# An antibody Fv against a Bacteroidota carrier domain

The surface this antibody covers is formed by the two ends of its target, a carrier domain-containing protein from Bacteroidota. The target's N-terminus leads into a helix, and the C-terminal helix lies alongside. The heavy chain meets the N-terminus and first helix, while the light chain spans both helices. Everything here, structures and binding effects alike, comes from modelling rather than experiment.

Target sequence: MSALANIQGRIREIVIDVLQADGELVELTNETPFFGTEDHPGVIQDSLAILEIASRLAEEFGLMPSDLGEEAFQNLDTLSEQVARKVQENALAVV

Starting Fv: VH: QVQLQQSGGGLVQPGGSMKIFCAASGFLFEDYYLDWVRQSPEKGLEWVAEINNKKYYYETYYAESVKGRFTITRDDSKSRMSLQMNSLRAEDTGIYYCSGEKDDDQYWGQGTTVTVSS VL: DIQLTQTPLSLPVSLGDQASISCRSSQSLLFQDGVILLHWYLQKPGQSPKLLIYKASNRASGVPDRFSGSGSGTDFTLKISSVEAEDLGVYFCSQNVLSETFGGGTKLEIK

Predicted structure:
Amino acid sequence: MSALANIQGRIREIVIDVLQADGELVELTNETPFFGTEDHPGVIQDSLAILEIASRLAEEFGLMPSDLGEEAFQNLDTLSEQVARKVQENALAVV
Amino acid sequence: QVQLQQSGGGLVQPGGSMKIFCAASGFLFEDYYLDWVRQSPEKGLEWVAEINNKKYYYETYYAESVKGRFTITRDDSKSRMSLQMNSLRAEDTGIYYCSGEKDDDQYWGQGTTVTVSS
Amino acid sequence: DIQLTQTPLSLPVSLGDQASISCRSSQSLLFQDGVILLHWYLQKPGQSPKLLIYKASNRASGVPDRFSGSGSGTDFTLKISSVEAEDLGVYFCSQNVLSETFGGGTKLEIK
């Protein structure tokens, strides 16, 4: 299993934990938009949820607040890819 | 004893479809990450597809060369994984292996041959 | 994708010789917490591949200690301290950073 698939699984758990904190069930596919459109609401409706998710990801993966831009938060796939790239970049910098 | 037993395969014409299977015994199948890897003389070993376990929502991943044509699925109650292959091309010819991984343990099936030829 | 280049393509040896196989990656395979996502497989004639070394230097269960892996960043080596007949076959390196790819293989064969 690739490191990307591992990271995506962990990110999914964090996102679901934040979104289901009020006891609501959330179904999340890799392509499910975090932010919605008029016809298809996204799974994240609250900017405080984004901040909580970003905070947990920063702690989990050793990221800085500036490491994840708005473009990373389109769906689970884009978020996972950006997190994985930053983790790899950070590993190289510590050498 | 842990085993992955493969079935299916054979000869198919270009543009055709085929489904191959991988059945497990001797371990808790639902905990494993599952893959298909194929082997040909021209390209060697080539990863094809992966399906995650139930904890990670059975997420699927595909090599770019097969995306949109192949579908990996699993049925944990039957301890079985399958690969549906559509729009087959000559370059899909090879020996297809299934594999399963949990932690540092890894198991491979015996391989099944898929031949795409006129 | 990350490309893996193995050398040599064929390695003829006598039993008891030391053997050394190289794998070079197009990008660093270093990942979180100092983990190196480079693995070695042995495919014996007529068999499926079997995991030999994982994460650059860790022997899989049941692998004799005459096998060792080393390397950093982009350059990796598999060594066999004293080749036995059961070691003959094709050795592959693989990486699984963002996707999984394999090297082209190195055939270990008797002179």

Residues are numbered sequentially along each chain, not by an antibody scheme. Each trial makes one substitution in the working design, the best so far, and is compared with it.

## The loops surrounding the two helices

Trial 1, heavy Y57K, gives a poorer predicted binder. The tyrosine, in CDR-H2, lies against target R12 and I16, whereas the lysine variant has no reliable pose. Lysine probably suffers from lacking a broad ring and from bringing positive charge near an arginine.

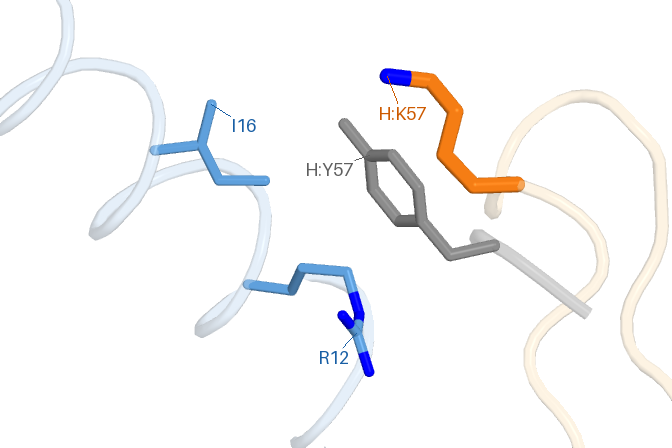
Heavy Y57K near target R12 and I16, with the old side chain gray, the new one orange and target residues blue. In every panel, a dashed line is a polar contact in that particular model; the text follows the consensus of the predictions, so the two can differ.

In trial 2, light L98K is superior by the score and enters the working design. The CDR-L3 leucine only grazes target S2, L4 and A84, and the lysine just brushes S2. Elsewhere, light L30 gains a backbone hydrogen bond to target Q88, while heavy E59 and Y61 lose packing on target Q8, and light S28 on target L92. These mixed changes do not clearly explain the gain.

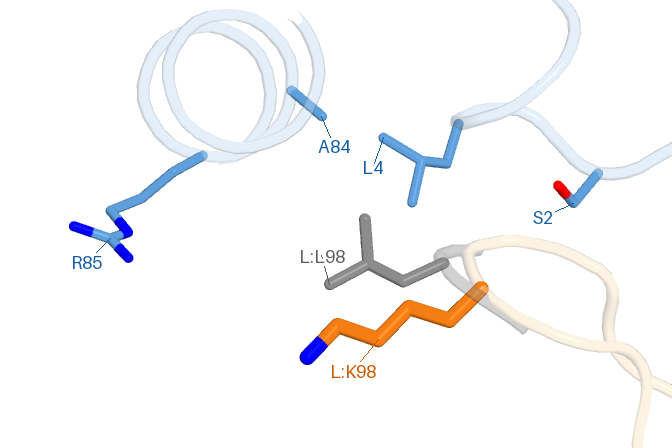
Light L98K with target S2, L4, A84 and R85.

With light Q32W, trial 3, the modelled interaction gets much weaker. The CDR-L1 glutamine rests on target V87, but the tryptophan variant cannot be placed with confidence. A large, rigid indole may be a poor fit for this spot.

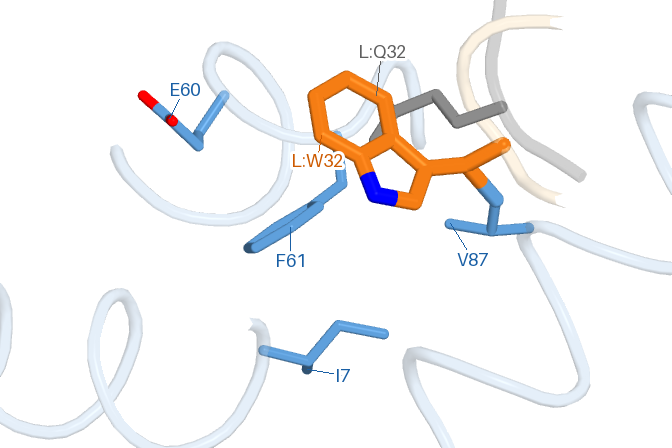
Light Q32W among target I7, E60, F61 and V87.

Trial 4, light V97I, yields a better predicted binder and is carried forward. In the working design, the valine's backbone hydrogen-bonds to that of target L4; isoleucine pairs with both A3 and L4. Neighbouring light K98 now makes a backbone hydrogen bond to target S2, packs against L4 and forms a salt bridge with E81. The slightly larger side chain seems to help by seating the whole loop.

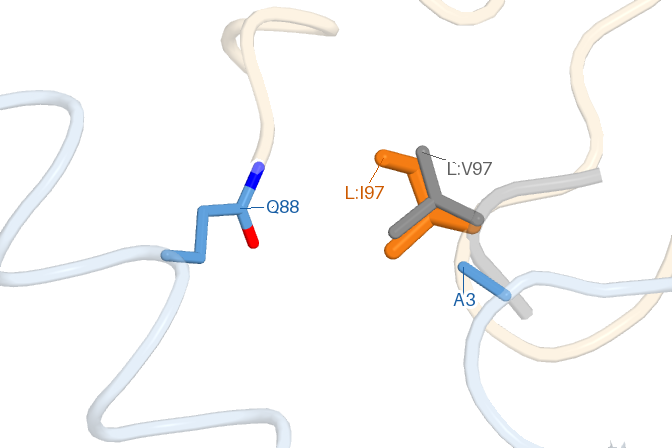
Light V97I beside target A3 and Q88.

Light F31R, in trial 5, is far inferior by the score. The CDR-L1 phenylalanine nestles between the helices, touching target A3, I7, A84, V87 and Q88. Arginine leaves no dependable pose, plausibly because a charged group is costly to bury in this largely nonpolar patch.

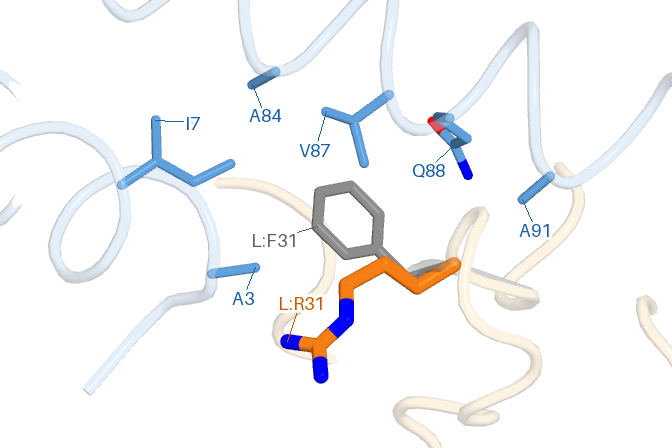
Light F31R, overlaid on the earlier design's pose, with target A3, I7, A84, V87, Q88 and A91.

Trial 6 tries light F31Q, and the result is a much poorer predicted binder. Again the model finds no convincing arrangement. Glutamine is neutral, so charge cannot be the whole problem; losing the ring's hydrophobic surface is the likelier common cause.

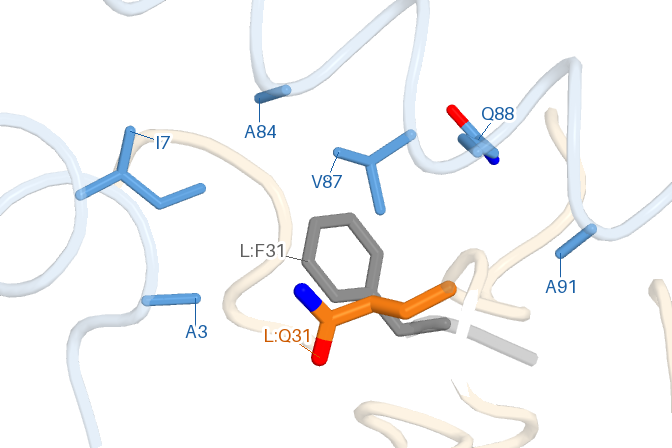
Light F31Q facing target A3, I7, A84, V87, Q88 and A91.

The modelled interaction weakens sharply in trial 7, heavy E59L. This CDR-H2 glutamate lies along target R12, forms a salt bridge with it and hydrogen-bonds to target N30. Leucine can make neither polar interaction, which probably explains why the variant's pose is uncertain.

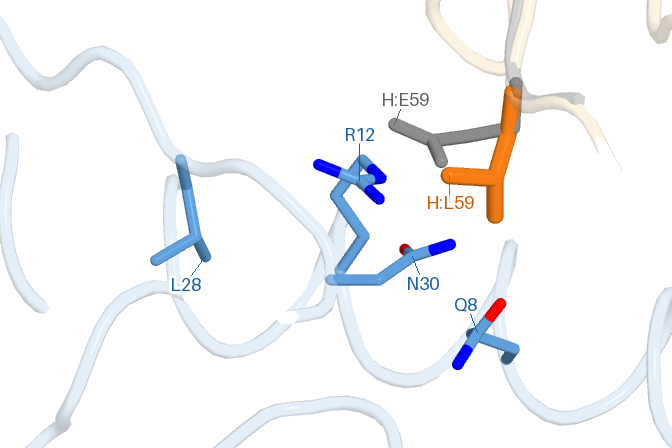
Heavy E59L, set on the earlier design's pose, near target Q8, R12, L28 and N30.

## CDR-L3 along the target's N-terminus

Trial 8, light K98I, is markedly inferior by the score. Lysine engages target S2, L4 and E81, while isoleucine gives no trustworthy pose and cannot form the salt bridge. The starting design does bind in the model with an uncharged leucine here, so isoleucine's branching close to the backbone may add to the penalty.

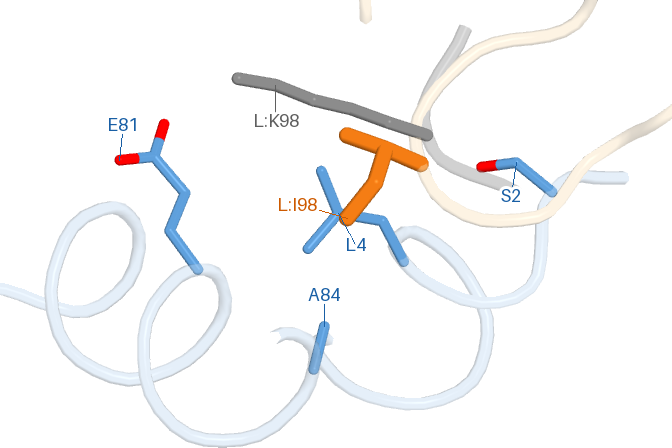
Light K98I with target S2, L4, E81 and A84.

Light I97F leaves the score essentially unchanged in trial 9, and isoleucine stays. Phenylalanine keeps the backbone bond to target L4 and reaches Q88, but gives up the bond to A3. Light F31 loses its own contact with Q88, and light K98 lets go of target S2 and L4. The ring's new contact appears to offset these losses.

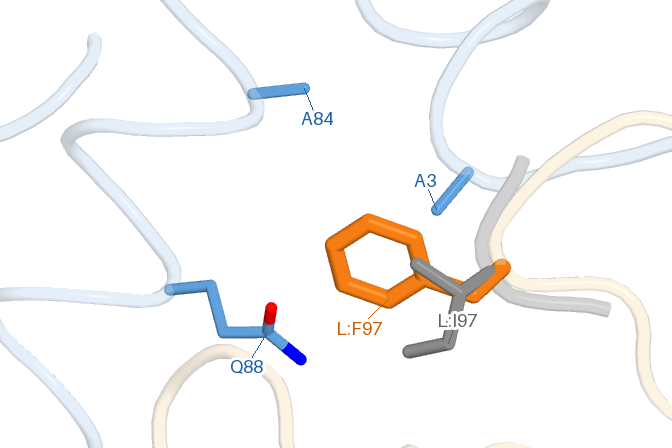
Light I97F beside target A3, A84 and Q88.

Trial 10, light I97E, produces a far poorer predicted binder. Where isoleucine supports backbone pairing with target A3 and L4, glutamate yields no credible pose. Valine, isoleucine and phenylalanine are all accommodated, suggesting that nonpolar character matters more here than exact size.

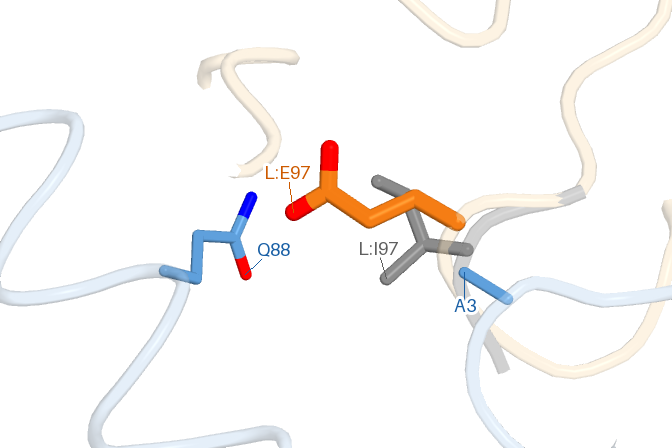
Light I97E, overlaid on the earlier design's pose, near target A3 and Q88.

## CDR-L1 against the C-terminal helix

In trial 11, light F31A, the modelled interaction becomes much weaker. No reliable pose remains once the ring between the target helices shrinks to a methyl group. Alanine is nonpolar, so taken with arginine and glutamine, it implies that the site needs bulk as well as hydrophobicity.

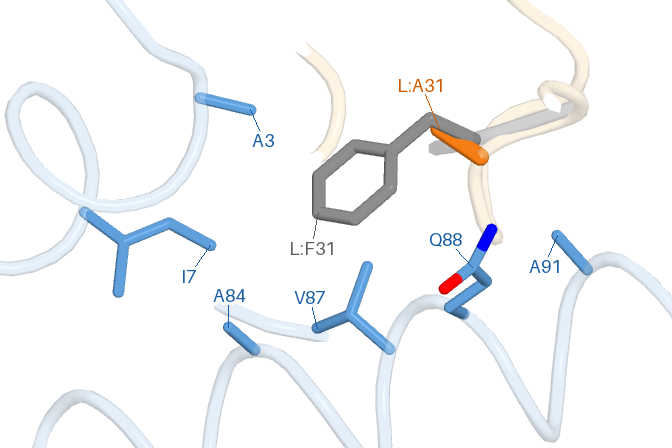
Light F31A, set on the earlier design's pose, with target A3, I7, A84, V87, Q88 and A91.

Light Q32V, trial 12, is far inferior by the score. Although glutamine's contact is with the nonpolar target V87, the valine variant has no settled pose. Both a small and a large hydrophobic replacement fare badly, which points to a preference for a flexible side chain with a polar tip.

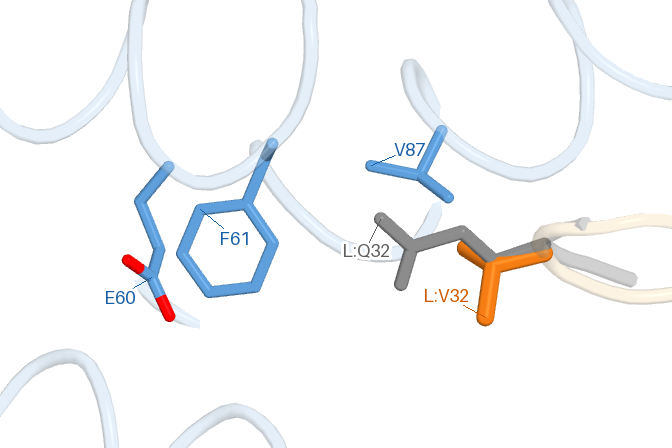
Light Q32V near target E60, F61 and V87.

Trial 13 introduces light L30P, a much poorer predicted binder. Leucine covers target A91, L92 and V95, and its backbone hydrogen-bonds to Q88. Proline retains only a glancing contact with A91. It offers less reach and restricts the backbone, both of which could loosen the loop from the helix.

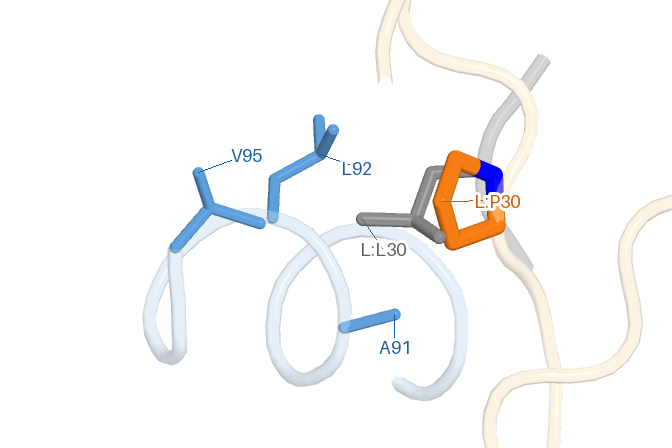
Light L30P beside target A91, L92 and V95.

With light Q32E in trial 14, the modelled interaction gets much stronger, and the substitution joins the working design. Glutamate keeps glutamine's contact with target V87 and adds a salt bridge to target R10. Heavy E50 also gains a hydrogen bond to the backbone of target M1. Because the two side chains have almost the same shape, the new charge pairing is the likely source of the gain.

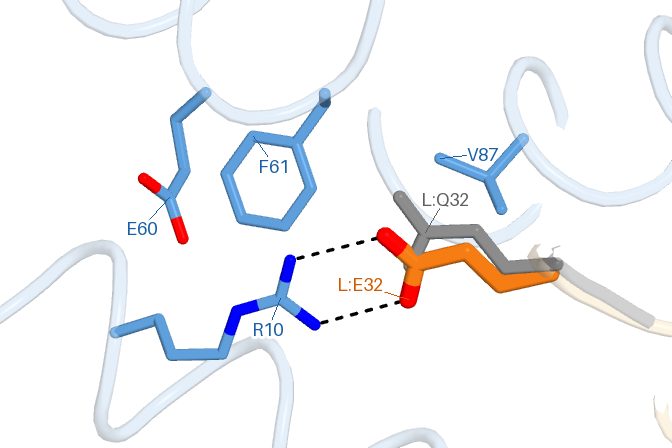
Light Q32E among target R10, E60, F61 and V87.

Trial 15, light L30N, is inferior by the score. Leucine's packing on target A91 and L92 and its backbone bond to Q88 give way to faint contacts with Q88 and A91. Asparagine loses the bond without proline's backbone constraint, suggesting that leucine's hydrophobic packing is what holds the backbone in position.

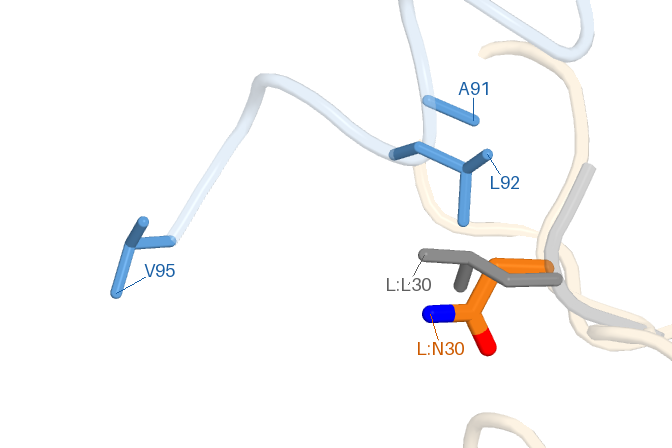
Light L30N beside target A91, L92 and V95.

## CDR-H2 over the first helix

Heavy Y56M makes a far poorer predicted binder in trial 16. Tyrosine lies on target G9, where the absence of a side chain exposes the helix backbone. The methionine variant cannot be confidently placed, perhaps because a flexible chain covers this flat spot less well than a ring.

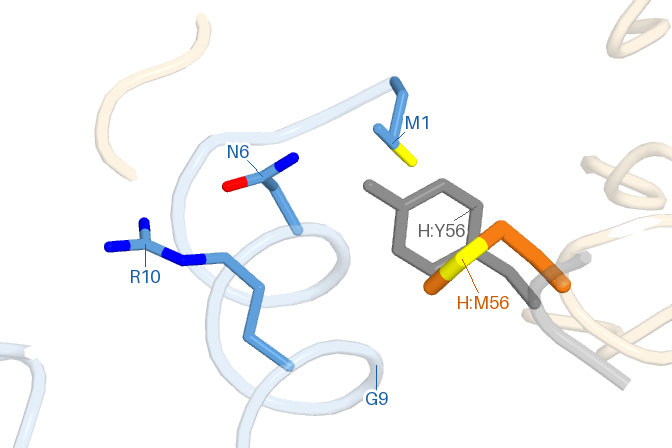
Heavy Y56M, overlaid on the earlier design's pose, with target M1, N6, G9 and R10.

In trial 17, heavy Y56W, the modelled interaction is much weaker. Tryptophan still covers target G9 and also touches R10, and light S28 gains contact with target L92. However, light K98 loses its backbone bond to target S2 and its packing on L4. The larger ring may shift the Fv, though the contacts do not fully account for so large a drop.

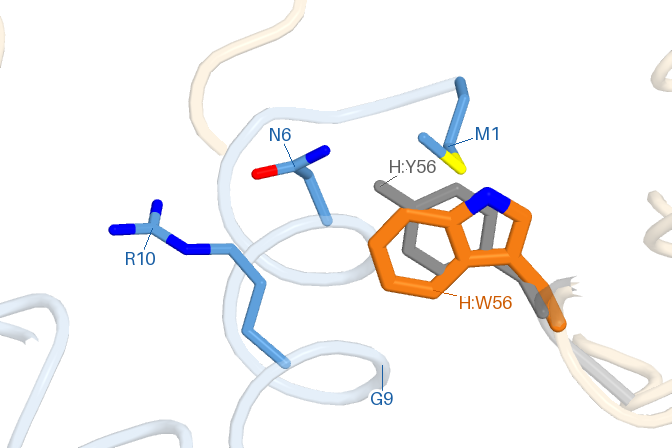
Heavy Y56W with target M1, N6, G9 and R10.

## What the target asks of a binder

The best design carries light Q32E+V97I+L98K with an unchanged heavy chain. It is a far better predicted binder than the starting Fv, and its interface is modelled with confidence.

Final Fv: VH: QVQLQQSGGGLVQPGGSMKIFCAASGFLFEDYYLDWVRQSPEKGLEWVAEINNKKYYYETYYAESVKGRFTITRDDSKSRMSLQMNSLRAEDTGIYYCSGEKDDDQYWGQGTTVTVSS VL: DIQLTQTPLSLPVSLGDQASISCRSSQSLLFEDGVILLHWYLQKPGQSPKLLIYKASNRASGVPDRFSGSGSGTDFTLKISSVEAEDLGVYFCSQNIKSETFGGGTKLEIK

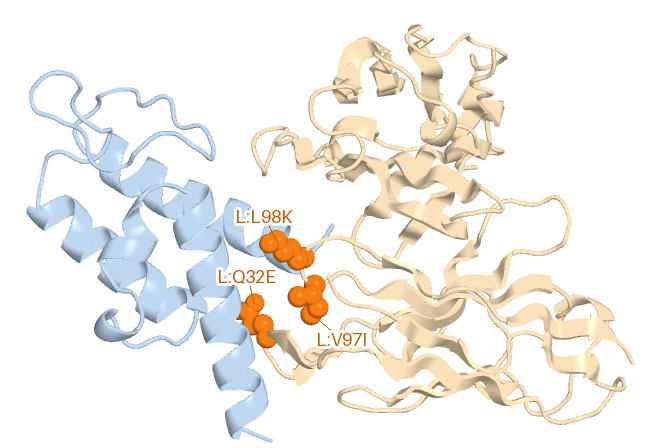
The whole final complex, with the target pale blue, the binder pale orange and side chains that differ from the start as orange spheres.

The predictions favor a large hydrophobic ring at light 31, between the target helices, and leucine at light 30, against target A91 and L92. Light 97 needs a nonpolar side chain, with isoleucine and phenylalanine about equal, while its backbone pairs with the start of the target's first helix. Around this core, they favor complementary charges: glutamate at light 32 for target R10, glutamate at heavy 59 for target R12, and lysine at light 98 for target E81.

Tyrosine is the preferred residue of those tried at heavy 56, over target G9, and heavy 57, over target R12 and I16. Heavy Y33, heavy E50 and light N96 hold target M1 in the model, though none of them is varied.

The changes to avoid, on these predictions, are small or polar residues at light 31, proline or asparagine at light 30, an acid at light 97, lysine at heavy 57, and hydrophobic replacements at the three salt-bridge positions. Extra bulk is no general remedy, since tryptophan is strongly disfavored at both light 32 and heavy 56.